User: An arginine on a target loop lies within reach of two helices of my 89-residue minibinder. The target is the N-terminal part of a bifunctional DNA primase/polymerase from Pseudonocardiaceae.

Target: MATPTITAAQGGNGPHQEQPLSGLTATAAHYAGWEWLVLRADDRLLLTTNERVSAVELPAAIGAEVQHYLTVRMLAGPVVALPGVPRRWLLLTESADESAPVNLVRLRARGALTHRCGTLVPLPPSRLESGVVTWQVPPSLDGPSLPPFTAVVAAVRAVTETVGLA

Starting binder: NEYLEEFNSEFIDSFKGNIAVLQKILKSMMKEAKEEAKKGKNKKEAKKKIKKIKKLMKKLKKVEKKLGKLSEKTVQKKLLKIIRKISKV

Modelled complex:
Amino acid sequence: MATPTITAAQGGNGPHQEQPLSGLTATAAHYAGWEWLVLRADDRLLLTTNERVSAVELPAAIGAEVQHYLTVRMLAGPVVALPGVPRRWLLLTESADESAPVNLVRLRARGALTHRCGTLVPLPPSRLESGVVTWQVPPSLDGPSLPPFTAVVAAVRAVTETVGLA
Amino acid sequence: NEYLEEFNSEFIDSFKGNIAVLQKILKSMMKEAKEEAKKGKNKKEAKKKIKKIKKLMKKLKKVEKKLGKLSEKTVQKKLLKIIRKISKV
């Protein structure tokens, strides 16, 4: 007989609260096929940013304007939606180049946090305390096509200067 | 220079957070490897994992201690090397 590690209410949690290991393992293998460096930690899949991939984290409202700006210029790439309040997006990019530190500070002042080489960001279908991580814009089936980091910098500047929202 | 100091502090804080996540991952892997060694199946393999995890924990701690002294690029290279080794355990 099992010890009281199982409460009478354990069956009350729906299946969406648990992630099967086969789903996380299969998804991690899919990402690894794109040569993304991904670690699994409990219910999370964590992308390690590196010399090929960075991420720019933005409030969702600003991220949506930035993504639109990139889309009309044929430069849009994958976007991860982070749960929580306020909602935030991760715009995946080619590696942040050797931009002068002032450019990274300028982005930060406009609400954009750059995840440079050697950081960990969650990928779908990670489950955080605040909810499930999803693709706002998934990578193409042929593989991720990432915008240059400088294109995202330009987009953030254009979006935040034009309307004076930043 | 004020904004350069803010920038340096920000990347140090970011790496500290990432190192903490990696330390939790390694601690979880250590717990699993010790359970495998305890159950008797594949004891030799489990003991090899324990040794690898201990080495990685030490390497990660060294990087943590040197965050204020190492350049950003050096920290990036060291963390990537550690992460790639974690992924192979």
């Amino acid at each position: 007989m099992a010890t009281p590690t199982i409460t009478a209410a354990q069956g009350g949690n729906g299946p969406h609260q648990e992630q099967p290991l086969s789903g996380l393992t299969a998804t991690a293998a899919h990402y690894a096929g794109w040569e993304w460096l991904v670690l699994r930690a409990d219910d999370r899949l964590l992308l390690t940013t590196n010399e090929r991939v960075s991420a720019v984290e933005l409030p969702a409202a600003i991220g949506a304007e930035v993504q639109h700006y990139l889309t009309v210029r044929m430069l849009a790439g994958p976007v991860v939606a982070l749960p929580g309040v306020p909602r935030r997006w991760l715009l995946l990019t080619e590696s942040a180049d050797e931009s002068a530190p002032v450019n990274l500070v300028r982005l930060r002042a406009r609400g954009a946090l750059t995840h440079r080489c050697g950081t960990l960001v969650p990928l779908p279908p990670s489950r955080l305390e605040s909810g499930v991580v999803t693709w706002q814009v998934p990578p193409s089936l042929d593989g991720p096509s990432l915008p240059p980091f400088t294109a995202v910098v330009a987009a953030v500047r254009a979006v935040t200067e034009t309307v004076g929202l930043a | 220079n004020e904004y350069l100091e803010e920038f340096n502090s920000e990347f140090i804080d970011s790496f500290k957070g990432n190192i903490a996540v990696l330390q939790k991952i390694l601690k979880s892997m250590m717990k699993e490897a010790k359970e495998e060694a305890k159950k008797g199946k594949n004891k030799k393999e489990a003991k090899k994992k324990i040794k690898k995890i201990k080495k990685l924990m030490k390497k990660l701690k060294k990087v943590e201690k040197k965050l204020g002294k190492l350049s950003e690029k050096t920290v990036q290279k060291k963390l990537l090397k550690i992460i790639r080794k974690i992924s192979k355990v």

Model: That is target R116, beside binder helices 1 and 3. All structures and outcomes here are computed, with no measurements behind them. Mutated residues are the binder's, and the partners they touch are the target's.

User: The first trial is L80N, in helix 3, where leucine rests against N50 and C117. Is it worth synthesizing for tighter binding?

Model: No, predicted binding is far worse, so the start remains the running best. The variant has no reliable placement on the target, which suggests this spot needs leucine's nonpolar bulk.

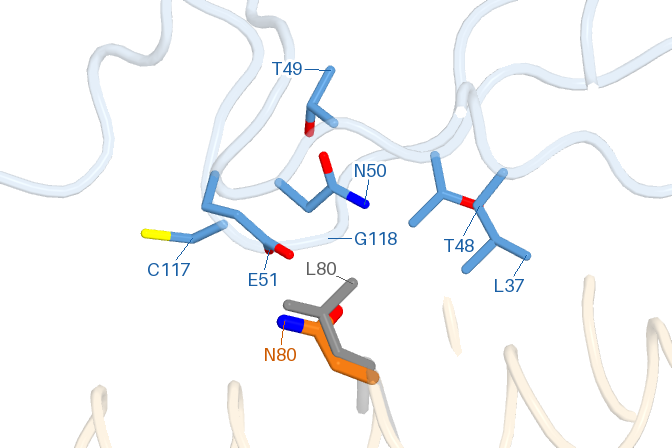
L80N near target N50 and C117, with the old side chain gray, the new one orange and target residues blue. Dashes in these pictures mark polar contacts in a single prediction; only those that persist from model to model count as bonds in the text.

User: Q76, also in helix 3, touches C117. How would you characterise Q76E?

Model: Favourable: predicted binding improves, making this the running best. Glutamate keeps C117 and forms a salt bridge with R116, which probably outweighs the like charge of nearby target D97. Binder F15 also gains T119, while binder L80, R84 and I86 lose some packing.

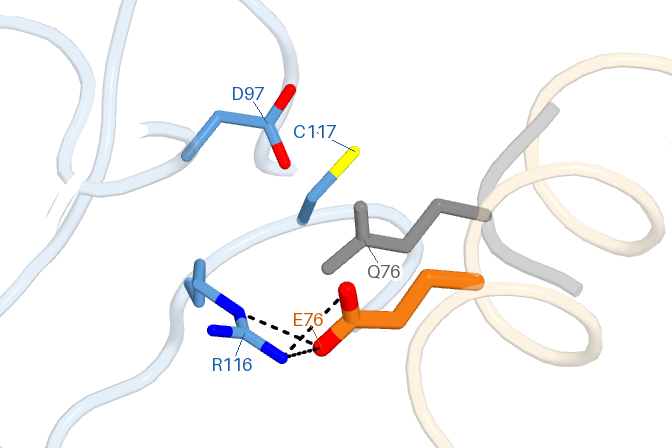
Q76E with target D97, R116 and C117.

User: E6, in helix 1, has no lasting target contact. What does E6D do?

Model: Nothing notable; the modelled interaction holds. Aspartate finds no steady partner either, and is not kept.

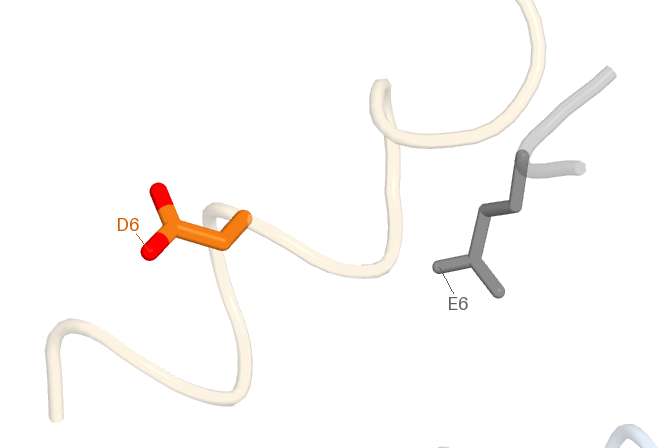
E6D, with the old binder laid onto the new pose and no target residue near enough to draw.

User: In helix 1, E10 forms a salt bridge with R108, and S14 has no steady partner. Is E10L with S14E worth making?

Model: Yes, it is predicted to bind better and becomes the running best. L10 lies against R108, while E14 hydrogen-bonds to H115 and touches T119. Binder Y3, F7 and N18 gain packing too. The longer side chain at 14 may fill a gap, but neither mutation can be credited alone.

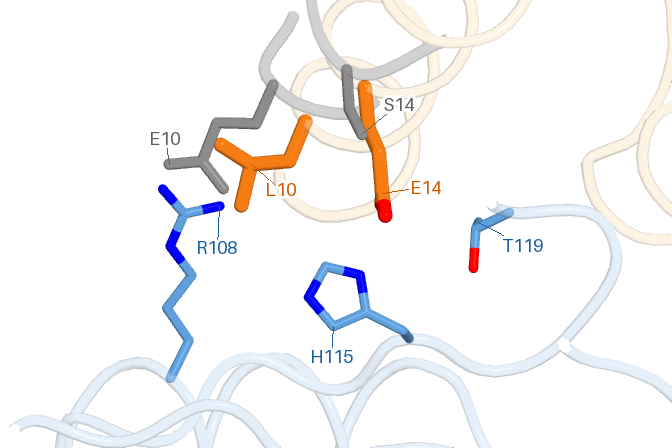
E10L and S14E with target R108, H115 and T119.

User: E76 pairs with R116 and touches C117, close to D97. What is the effect of E76D?

Model: Strongly unfavourable in the prediction, so E76 stays. Aspartate keeps R116 and C117, but binder E14 loses its bond to H115, and binder K73 its salt bridge with D97. Perhaps the shorter side chain reaches R116 only by shifting the binder.

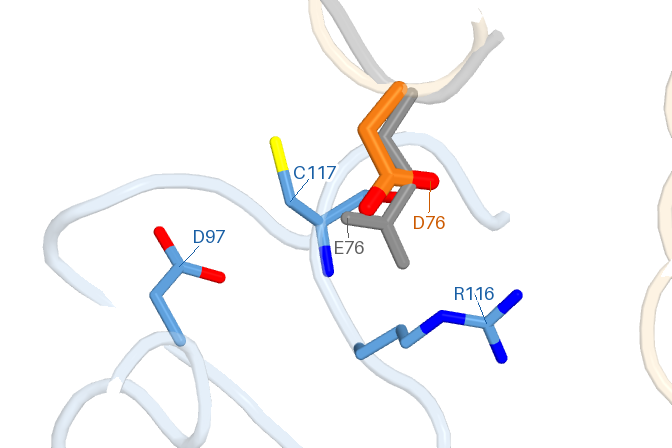
E76D with target D97, R116 and C117.

User: I25, in helix 1, sits against L39 and A41 on a target strand. What does I25W do?

Model: It greatly loosens the modelled interaction and is dropped. Tryptophan keeps both partners and adds R40, including a backbone hydrogen bond. These contacts don't explain the loss, though the ring may be too bulky here.

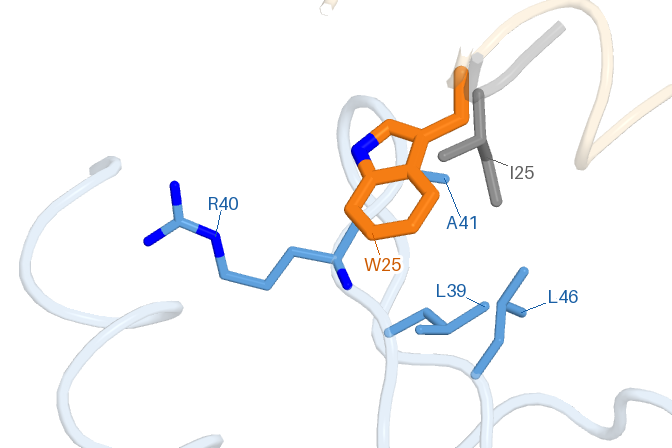
I25W with target L39, R40, A41 and L46.

User: F7, in helix 1, lies on P101, L104 and V105, and E76 pairs with R116. Should I synthesize F7Y with E76D?

Model: No, it probably binds far worse, and neither is kept. Y7 and D76 retain those partners, but the E14 and K73 links break again. E76D alone does similar predicted damage, so tyrosine's own effect is unclear.

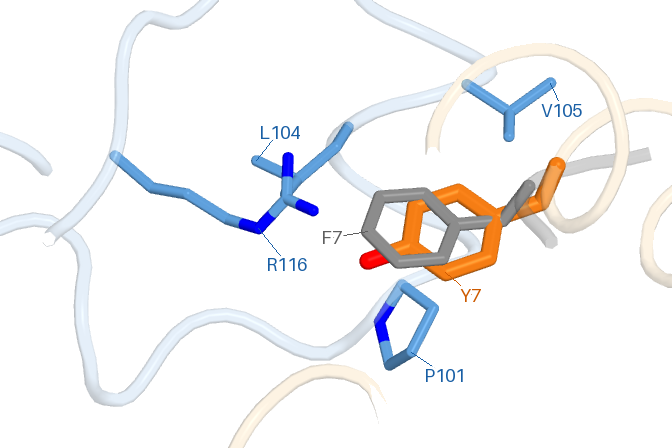
F7Y with target P101, L104, V105 and R116.

User: E72, in helix 3, also forms a salt bridge with R116. How would you describe E72P?

Model: Neutral: predicted binding is about the same, and the running best stands. Proline only grazes R116. The lost bridge seems dispensable, perhaps because binder E76 still pairs with that arginine.

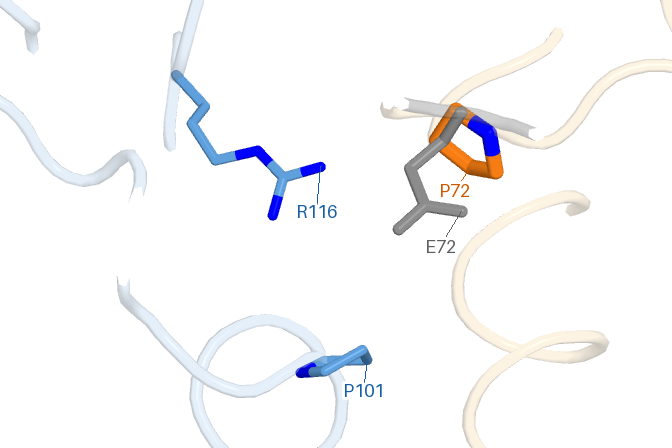
E72P with target P101 and R116.

User: In helix 3, L80 now touches N50, and R84 pairs with E51. What do L80E and R84Y do together?

Model: They sharply loosen the predicted interaction and are discarded. E80 touches C117 but sits near the like-charged E51, while Y84 trades the salt bridge for packing on L37. Either mutation could be responsible.

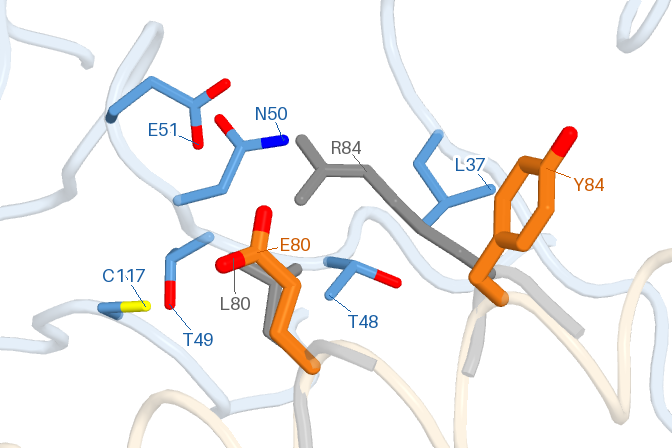
L80E and R84Y with target L37, N50, E51 and C117.

User: E72 pairs with R116, and S87, in helix 3, just brushes L37 and L39. Is E72W with S87V worth making?

Model: Probably not; predicted binding looks unchanged, so neither carries forward. W72 lies on P101 and R116, and V87 settles against both leucines. Binder K73 loses its hold on D97 and R116, possibly offsetting the added packing.

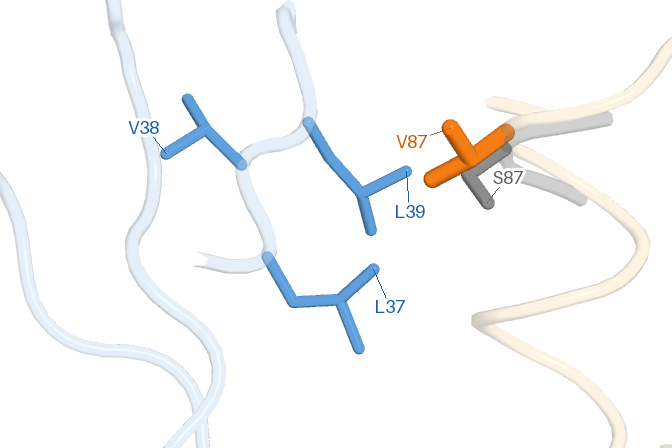
S87V with target L37, V38 and L39.

User: N18, in helix 1, rests on T119. Characterise N18D.

Model: Very unfavourable: predicted binding suffers, and N18 stays. Aspartate touches L120 and hydrogen-bonds to its backbone, while binder Y3 loses V105 and binder K73 its bridge to D97. A charge may be costly to bury beside that leucine.

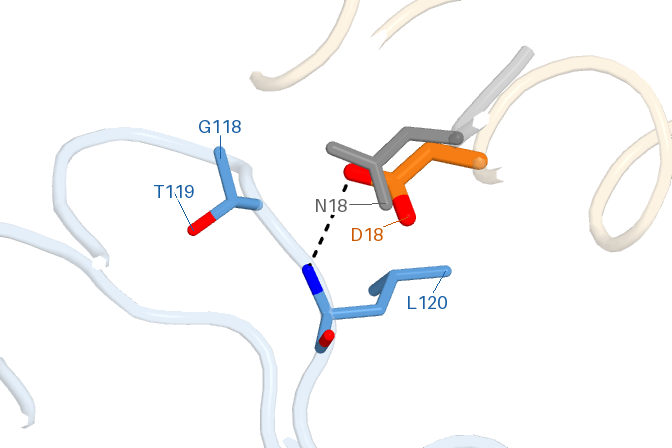
N18D with target G118, T119 and L120.

User: E14 hydrogen-bonds to H115 and touches T119. What does E14Q do?

Model: Little; the computed interaction holds, and E14 is retained. Glutamine keeps both contacts and adds a hydrogen bond to the T114 backbone. Length and hydrogen bonding probably matter more here than charge.

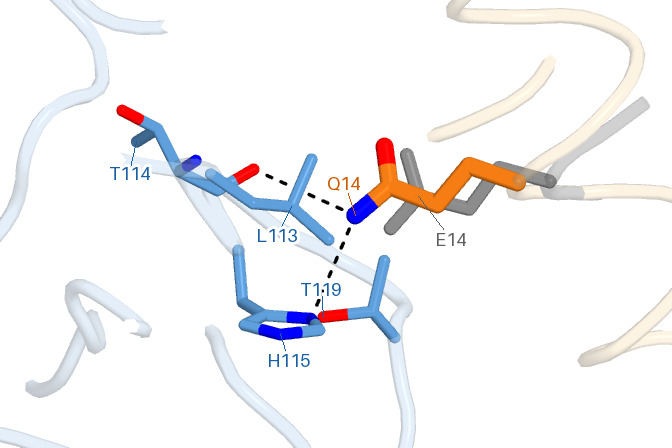
E14Q with target T114, H115 and T119.

User: L79, in helix 3, hardly reaches G118. Is L79M worth synthesizing?

Model: Likely yes: predicted binding improves, and this becomes the running best. Methionine lies against G118. Glycine has no side chain, so a longer, flexible partner may reach its exposed backbone more easily.

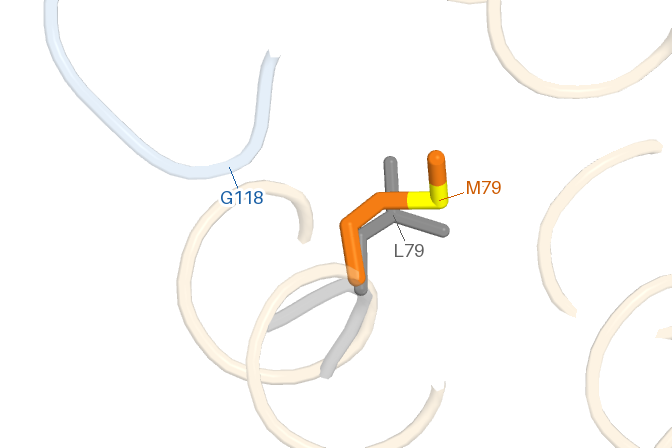
L79M with target G118.

User: In this design, E6 skims V105 and R108. What is the effect of E6D here?

Model: Neutral again in the prediction, and not adopted. Aspartate has no steady partner, so those glancing contacts probably contribute little.

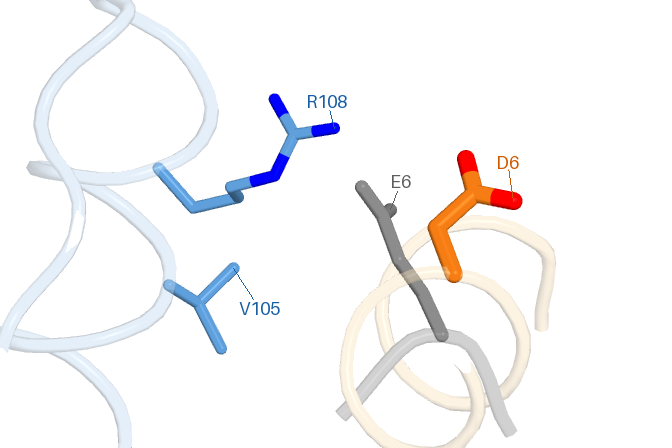
E6D with target V105 and R108.

User: L80 rests on N50. What does L80K do?

Model: It loosens the modelled interaction greatly, so leucine stays. Lysine pairs with E51 and touches C117, while binder N18 loses its packing on L120. As with asparagine and glutamate, a polar group seems a poor substitute for leucine, even with a salt bridge.

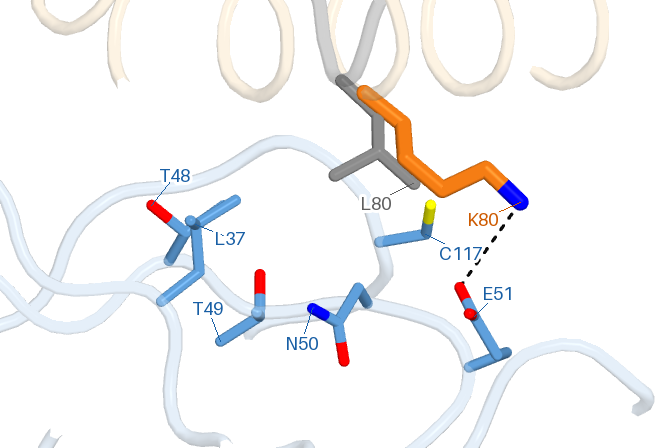
L80K with target N50, E51 and C117.

User: Which design is best overall?

Model: The one carrying Q76E, E10L, S14E and L79M. It has a confident modelled interface and is predicted to bind far better than the start.

Final binder: NEYLEEFNSLFIDEFKGNIAVLQKILKSMMKEAKEEAKKGKNKKEAKKKIKKIKKLMKKLKKVEKKLGKLSEKTVEKKMLKIIRKISKV

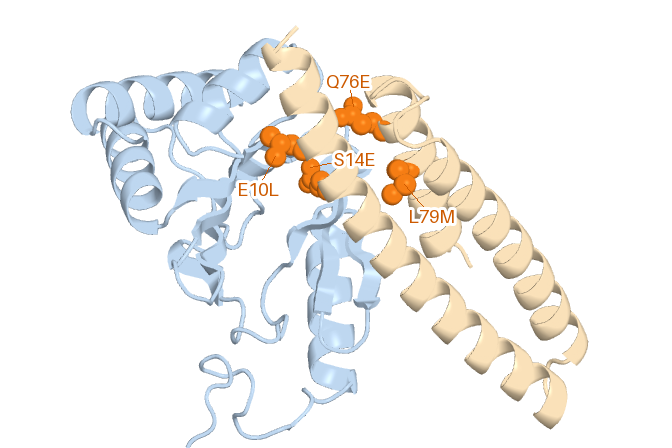
The final complex, with the target pale blue, the binder pale orange and side chains that differ from the start as orange spheres.

User: What does this target want from a binder?

Model: On binder helix 3, the predictions favor glutamate at 76 for target R116, methionine at 79 over G118, and leucine at 80 against N50. Binder I83, never varied, covers L37, L39 and T48, while binder R84 pairs with E51.

On helix 1, they favor leucine at 10 against R108 together with glutamate or glutamine at 14 for H115, neutral asparagine at 18 by T119 and L120, and isoleucine at 25 on L39 and A41. Binder Y3 and F7 cover the target helix around V105, and binder F15, V21 and L22 line G118 to L120, though none was varied alone.

Binder positions 6 and 72 look tolerant. The predictions argue against polar or charged residues at 80, aspartate at 18 or 76, and tryptophan at 25, even where these add a hydrogen bond or salt bridge.